The starting design was a nanobody of 126 residues, modelled against an SRPBCC family protein from Lolliginicoccus. Its framework and CDR2 lay along a helical stretch of the target, while CDR3 reached past that stretch to the neighbouring strands. All structures and binding effects described here were predicted rather than measured, and may be mistaken.

Target sequence: MDITRHINAPVGRVWRIITDLDNAADVLDGITRIERLSGDGYEVGTRWRETRKMLGREASEEMWVTEVEAPHRTVVAAGHGSVSYETEFQLADSDGGTAVTMRFSARMPERRGLRKLADKAMVRLGTSLTRKAMEKDLYCIAREAEKTT

Starting nanobody sequence: EVQLQASGGGLVQAGGSLRLSCAASGRLLSNSVMAWFRQAPGKEREFVTAILWSEDITSYTDSVKGRFTISRDNAKNTVYLEMNSLKPEDTAVYYCATFELIIDGLEPSPSEDVYWGQGTQVTVSS

This is the structural model for those sequences.
Amino acid sequence: MDITRHINAPVGRVWRIITDLDNAADVLDGITRIERLSGDGYEVGTRWRETRKMLGREASEEMWVTEVEAPHRTVVAAGHGSVSYETEFQLADSDGGTAVTMRFSARMPERRGLRKLADKAMVRLGTSLTRKAMEKDLYCIAREAEKTT
Amino acid sequence: EVQLQASGGGLVQAGGSLRLSCAASGRLLSNSVMAWFRQAPGKEREFVTAILWSEDITSYTDSVKGRFTISRDNAKNTVYLEMNSLKPEDTAVYYCATFELIIDGLEPSPSEDVYWGQGTQVTVSS
């Protein structure tokens, strides 16, 4: 699944906002807390715990950076139990601004019987929930990037 | 702990409409999912649509988008499936099911327990 948003700001400014973990909770309305676990910047292996409000409850996940191609691309991985997922940010120059594409993918273990059907329903609803969260994150990034200095 | 009763099936001509109901006995939580599945003769059971109980978050399989609508009535512990512009390929036994979202990380997963209703037959004649 992916979504794209045009942001009226230079790639470098958008990149700095996306990779600034220390201010992420102030910029992204969906994040309630960031706890840095390793590193002091943004590089491959940088690791943090991210807490969000989800369906009226707090949920947390450990995140880490797997790829960085500044200022155009980064991949963040996460997982719990046998579930793993990745979020890719890709930034491209676009007519004086930036086209930001977020790509989300998840890998889940396959189950059998009628439980497999519940997993399919969950994947469908999960896609809807994830799309909403990603759209909100891109809105907040755009709002921050487009501020007048 | 949750029992589901599906109803409203029947025989209808192509282009017609039907409304299915799935009533839950027992308390549905804010993290409950209500879903519809269907099984045509000789085919595997397939996903049709789902709704998250506490929110207006829905999903539909592509073949029913724009024709089917899922909705809920919290006071009656019931979900509805409004089926319009019915086609012969919609002929199937329709099952409702419920499970909970487990929020253990940032990607929700379904609960271990899934509760299934008995099916209701929908037959669409050409």

Residues are numbered sequentially along each chain, not by an antibody scheme. On the helical side, the binder's F37, R45 and W116 gathered around target L117, and its F99 rested on target A118, A121 and M122. Further along CDR3, binder I103 met target M54 and L55, and binder L106 lay across the strand residues around target A59 and E61.

The first variant, combining V33T, L52A, I103N and P110L, appeared to impair predicted binding. The original side chains had touched target L125, L55, M54 and M122, among others. No reliable pose emerged, so the new contacts were unknown, although making three hydrophobic residues smaller or more polar may have been costly against this nonpolar surface.

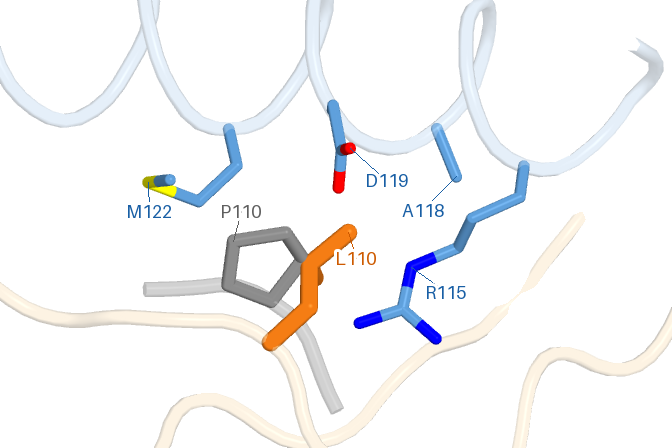
P110L beside target R115, A118, D119 and M122, with the old side chain in gray, the new one in orange and target residues in blue. Dashes in these pictures mark polar contacts in a single prediction; the description keeps to bonds found in a majority of the models.

With I103Y, L106Q, P108Q and S111Q, predicted affinity diminished relative to the starting design. The first three positions had all contacted target M54, and the backbone of the fourth had hydrogen-bonded to target R115. Glutamine plausibly suited the methionine less well, but this variant also could not be placed with confidence, and no single change could be blamed.

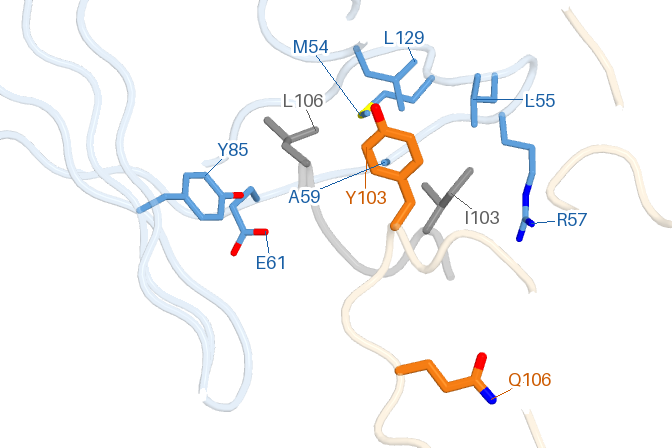
L106Q and I103Y laid onto the earlier design's pose, near target M54, L55, A59, E61 and Y85.

Against the starting design, L106Y likely won on binding in the model. The leucine had lain across target E50, R52, M54 and A59 to E61. The tyrosine occupied a different site, among target M102, F104, T130, A133 and M134, forming a hydrogen bond to D137 and another, through the backbone, to T130. An aromatic ring with a polar tip seems well matched to a hydrophobic pocket that includes an aspartate. This variant became the current lead.

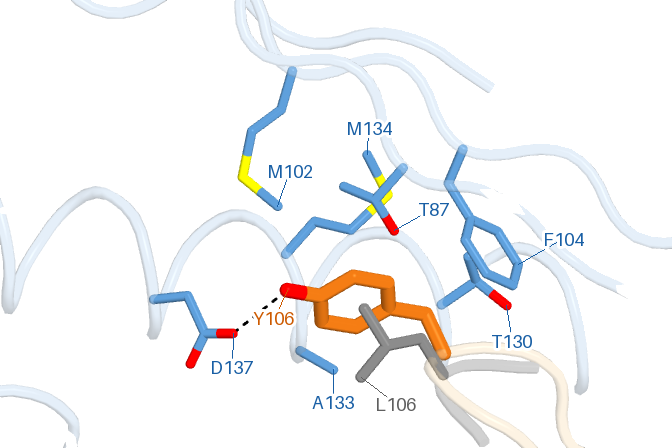
L106Y among target M102, F104, T130, A133, M134 and D137, with the old binder laid onto the new pose.

For I103L, computed binding was lower than in the current lead. Both isomers touched target M54, but the loop lost backbone hydrogen bonds from binder G105 to target Y85 and from binder P110 to target R111. Isoleucine branches closer to the backbone and may have held CDR3 in a more suitable shape.

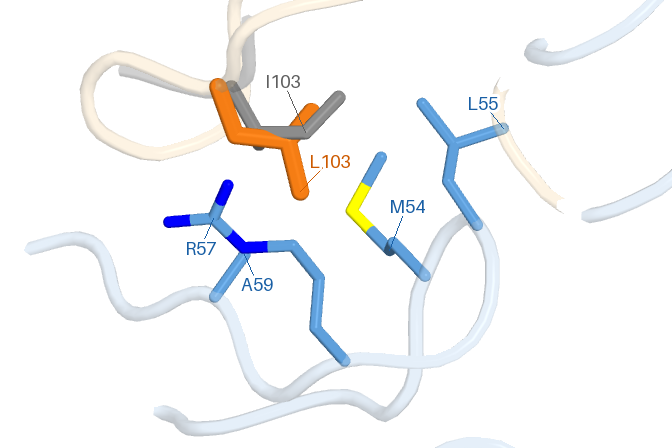
I103L near target M54, L55, R57 and A59, with the old binder laid onto the new pose.

The model suggested that T58L, D104F, Y106N and P110W together left affinity far lower than before. The asparagine reached only target Y85 and F104, giving up most of the tyrosine's pocket and the bond to D137, which probably contributed. The new phenylalanine lost the aspartate's hydrogen bond to target H80, and the tryptophan lost the proline's backbone bond to target R111. Binder position 58 remained peripheral.

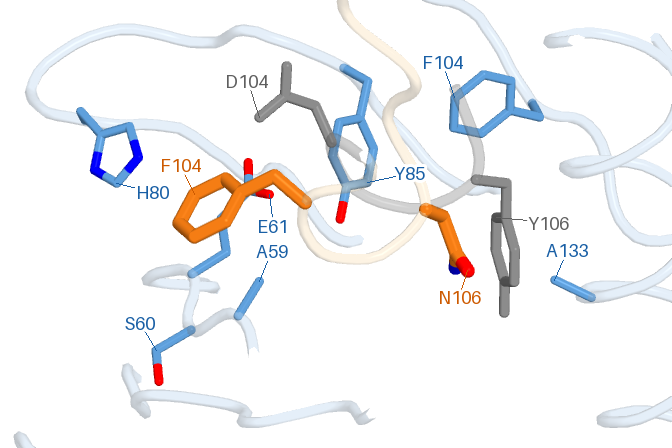
Y106N and D104F with target E61, H80, Y85, F104 and A133.

It seemed that F99R, L101A, D104Q and S109G, placed in the current lead, were strongly unfavorable to predicted binding. The arginine gained a salt bridge to target D119, but it approached the like-charged R111 and abandoned A118 and A121. The alanine still touched target M122, the glutamine lost the bond to target H80, and the glycine made little contact. The salt bridge evidently did not compensate for the combined losses.

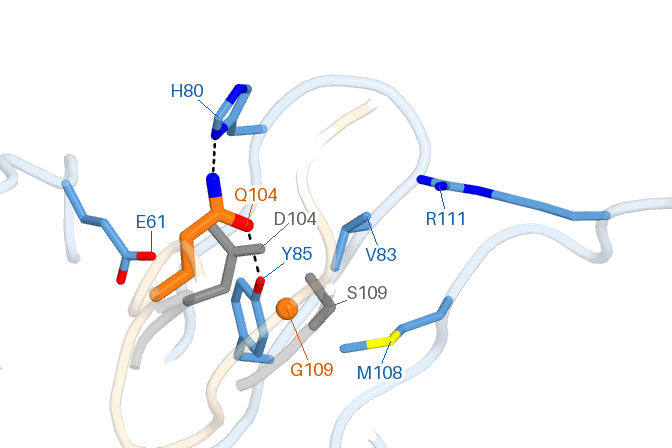
D104Q and S109G with target E61, H80, V83, Y85, M108 and R111.

The combination of V33I, L101F, D104S and G105P appeared to impair modelled binding severely. The original residues had contacted target L125, M122, H80 and Y85, and the variant yielded no dependable pose. Proline lacks an amide hydrogen and restricts the backbone, so it may have disturbed the glycine's bond to Y85, though crowding by the larger side chains was also possible.

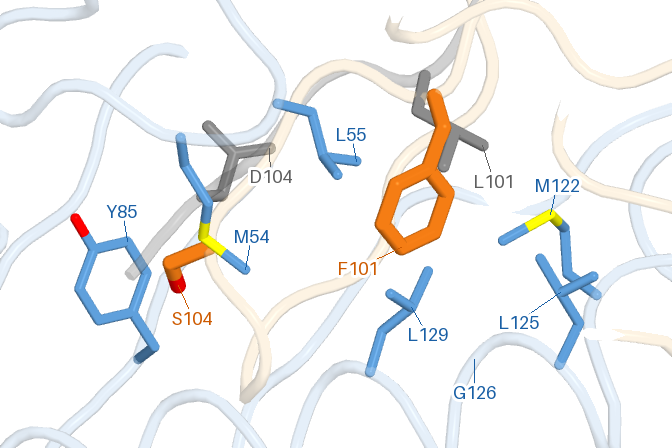
D104S and L101F laid onto the earlier design's pose, near target M54, L55, Y85, M122 and L125.

With N31S, L101I, P108F and S109R, predicted affinity improved over the current lead. The serine and the isoleucine's backbone each gained a hydrogen bond to target R57, and the isoleucine bridged target L55 and M122. The phenylalanine exchanged the proline's contacts with target M122 and G126 for M54 and T130, keeping L129. The arginine sat near target R111, a like-charge pairing. Fuller hydrophobic packing and the new bonds may explain the gain, but no change was isolated. All four were carried forward in the new lead.

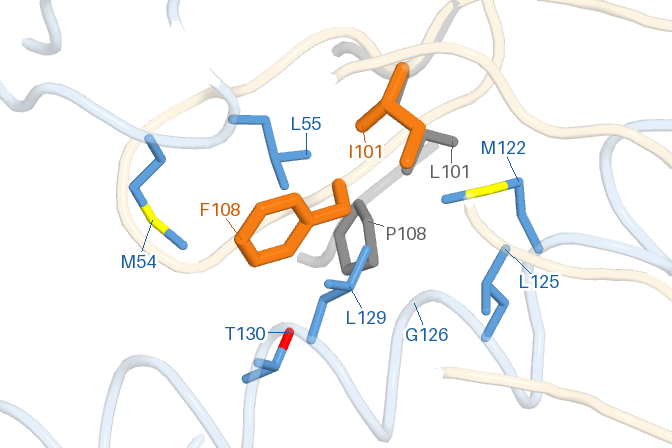
P108F and L101I among target M54, L55, M122, L129 and T130.

Against this lead, F99G likely lost on binding in the model. The ring had covered target A118, A121 and M122, whereas glycine only grazed M122. Small alanines leave room on a helix face for a large flat side chain, and removing it presumably left that patch unfilled.

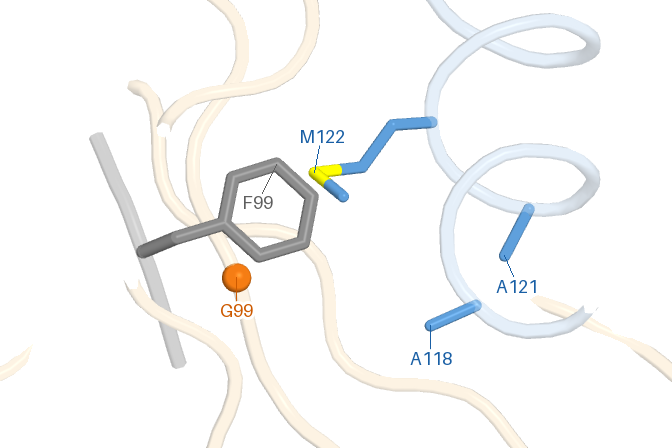
F99G opposite target A118, A121 and M122.

For L52V, I103L, D104L and E112K together, computed binding was lower. The valine kept target L55 and added L125, and the lysine's backbone bonded to target R115. However, the leucine at 103 lost target L55 and A59, the leucine at 104 moved from target E61 to Y85, and binder Y106 lost its hold on Y85. The result agreed with the earlier cost of I103L alone, without establishing it as the cause.

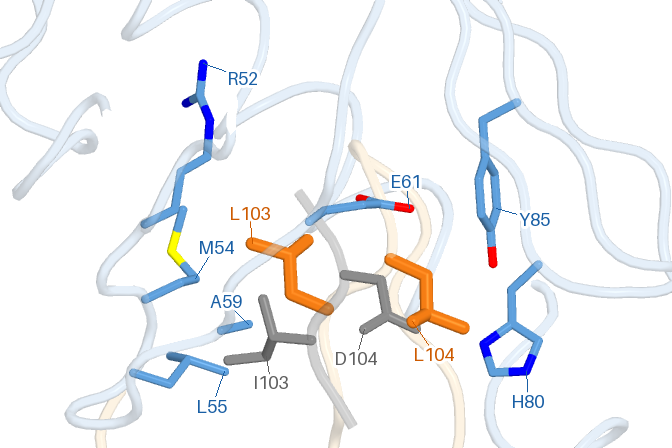
I103L and D104L with target R52, M54, L55, A59, E61 and Y85.

The model suggested that D104S left affinity about where it was, and the lead was kept. Serine removed the like-charge approach to target E61 and touched Y85 instead, while the backbone bond to Y85 passed from binder Y106 to G105. Either the repulsion was mild or its relief was offset by lost packing.

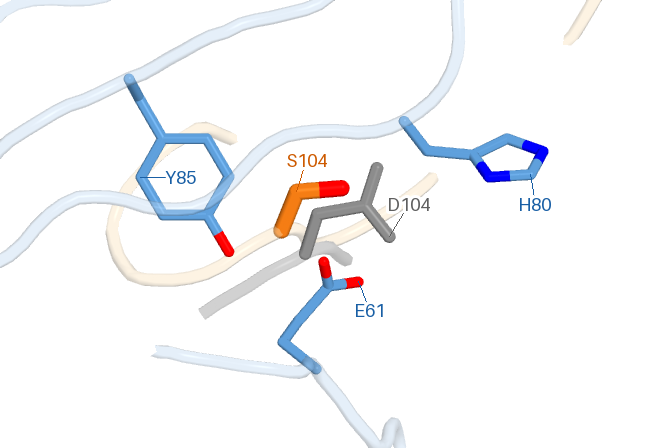
D104S near target E61, H80 and Y85.

It seemed that E112P was inconsequential for predicted binding, and it was not adopted. The glutamate had only brushed target R115 and the proline made no lasting contact, as expected of a position at the edge of the interface.

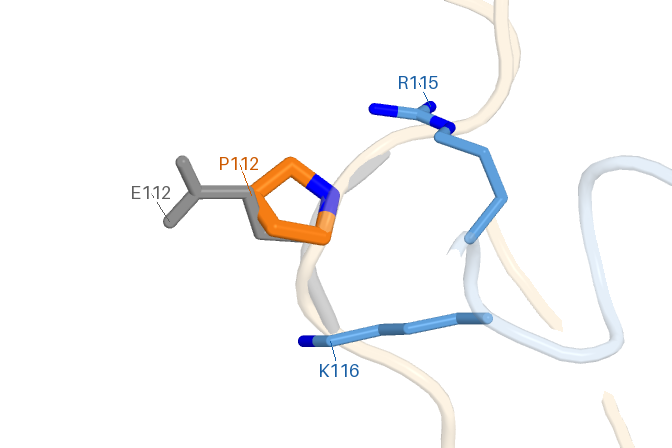
E112P near target R115 and K116.

I103V appeared to have essentially no effect on modelled binding, so the isoleucine stayed. Valine kept target M54 and lost L55 and A59, while binder F108 picked up L55. Since valine shares isoleucine's β-branch and leucine does not, branching may matter more here than size.

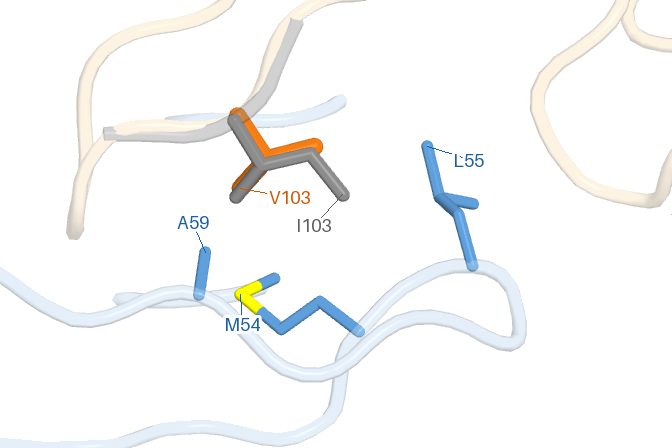
I103V beside target M54, L55 and A59.

With A50Q, predicted affinity diminished relative to the current lead. The alanine had scarcely reached target A121, whereas the glutamine packed against A121 and L125 and bonded to the backbone of A121. These added contacts did not explain the loss. Burying a polar amide may have been costly, and elsewhere binder S31 and I103 slipped from target L55 and A59, respectively.

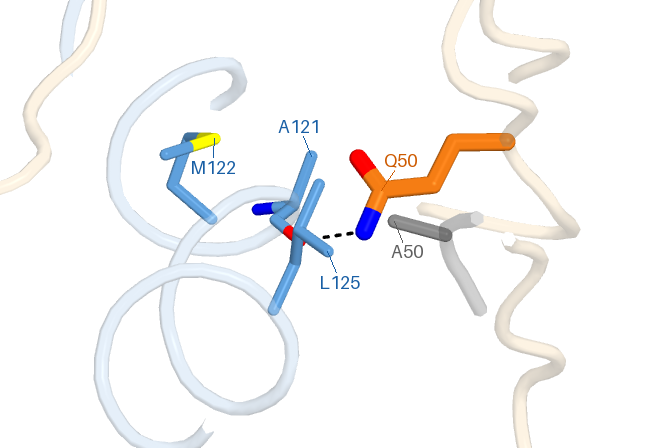
A50Q facing target A121, M122 and L125.

Against the current lead, I101V, D104I, G105P and Y106F likely lost on binding, by a wide predicted margin. The phenylalanine kept much of the pocket but, lacking a hydroxyl, lost the bond to target D137, and the backbone bond to Y85 also disappeared. The valine lost the backbone bond to target R57, while the isoleucine and proline both packed against E61. The missing polar anchors and a stiffened loop were both plausible causes.

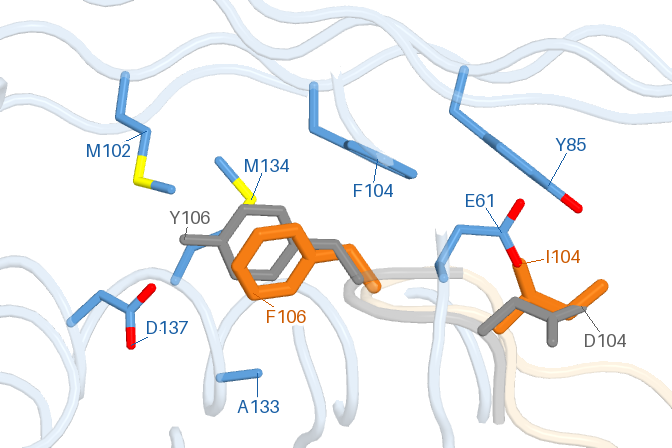
Y106F and D104I with target E61, Y85, M102, F104, M134 and D137.

For V33L, S54R, D104N and G105N together, computed binding was lower. The leucine kept target L125, and the arginine remained marginal. The asparagine at 104 replaced charge repulsion with a hydrogen bond to target E61, and the one at 105 packed against target Y85 and F104, but binder Y106 lost its backbone bond to Y85. A side chain at 105 may have displaced the loop, although its effect was not isolated.

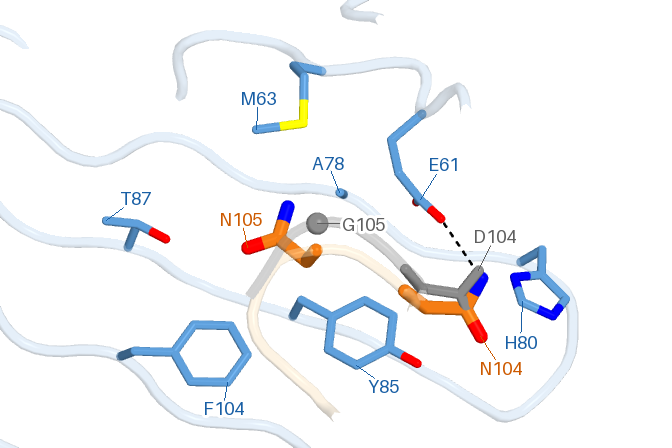
G105N and D104N with target E61, H80, Y85, T87 and F104.

The best design overall therefore carried N31S, L101I, L106Y, P108F and S109R. It was predicted to bind far better than the starting nanobody, with a confidently modelled interface.

Final nanobody sequence: EVQLQASGGGLVQAGGSLRLSCAASGRLLSSSVMAWFRQAPGKEREFVTAILWSEDITSYTDSVKGRFTISRDNAKNTVYLEMNSLKPEDTAVYYCATFEIIIDGYEFRPSEDVYWGQGTQVTVSS

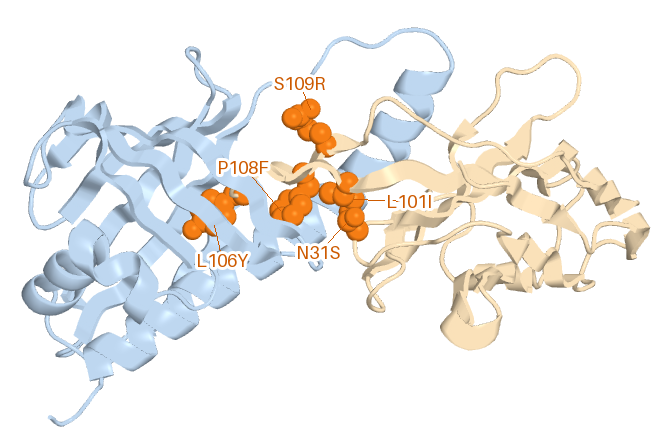
The final complex, with the target in pale blue, the binder in pale orange and the side chains that differ from the start as orange spheres.

Taken together, the predictions favored a hydrophobic CDR3 secured by a few hydrogen bonds. The clearest preferences were for tyrosine at binder position 106, filling the pocket of target M102, F104, A133 and M134 and bonding to D137, and for phenylalanine at 99, covering target A118, A121 and M122. Position 103 favored a β-branched hydrophobic residue against target M54. Isoleucine at 101, phenylalanine at 108 and serine at 31 suited the region of target M54, L55, R57 and L129, but were supported only as a group with R109. The framework contacts around target L117 were present in both the starting and final designs and went untested.

Binder positions 104 and 112 tolerated serine and proline, respectively, and removing the like charge at 104 brought no predicted gain. The predictions argued against glycine at 99, leucine at 103 and glutamine at 50. Less directly, since these changes came only in combinations, they also argued against replacing G105 or giving up the tyrosine at 106.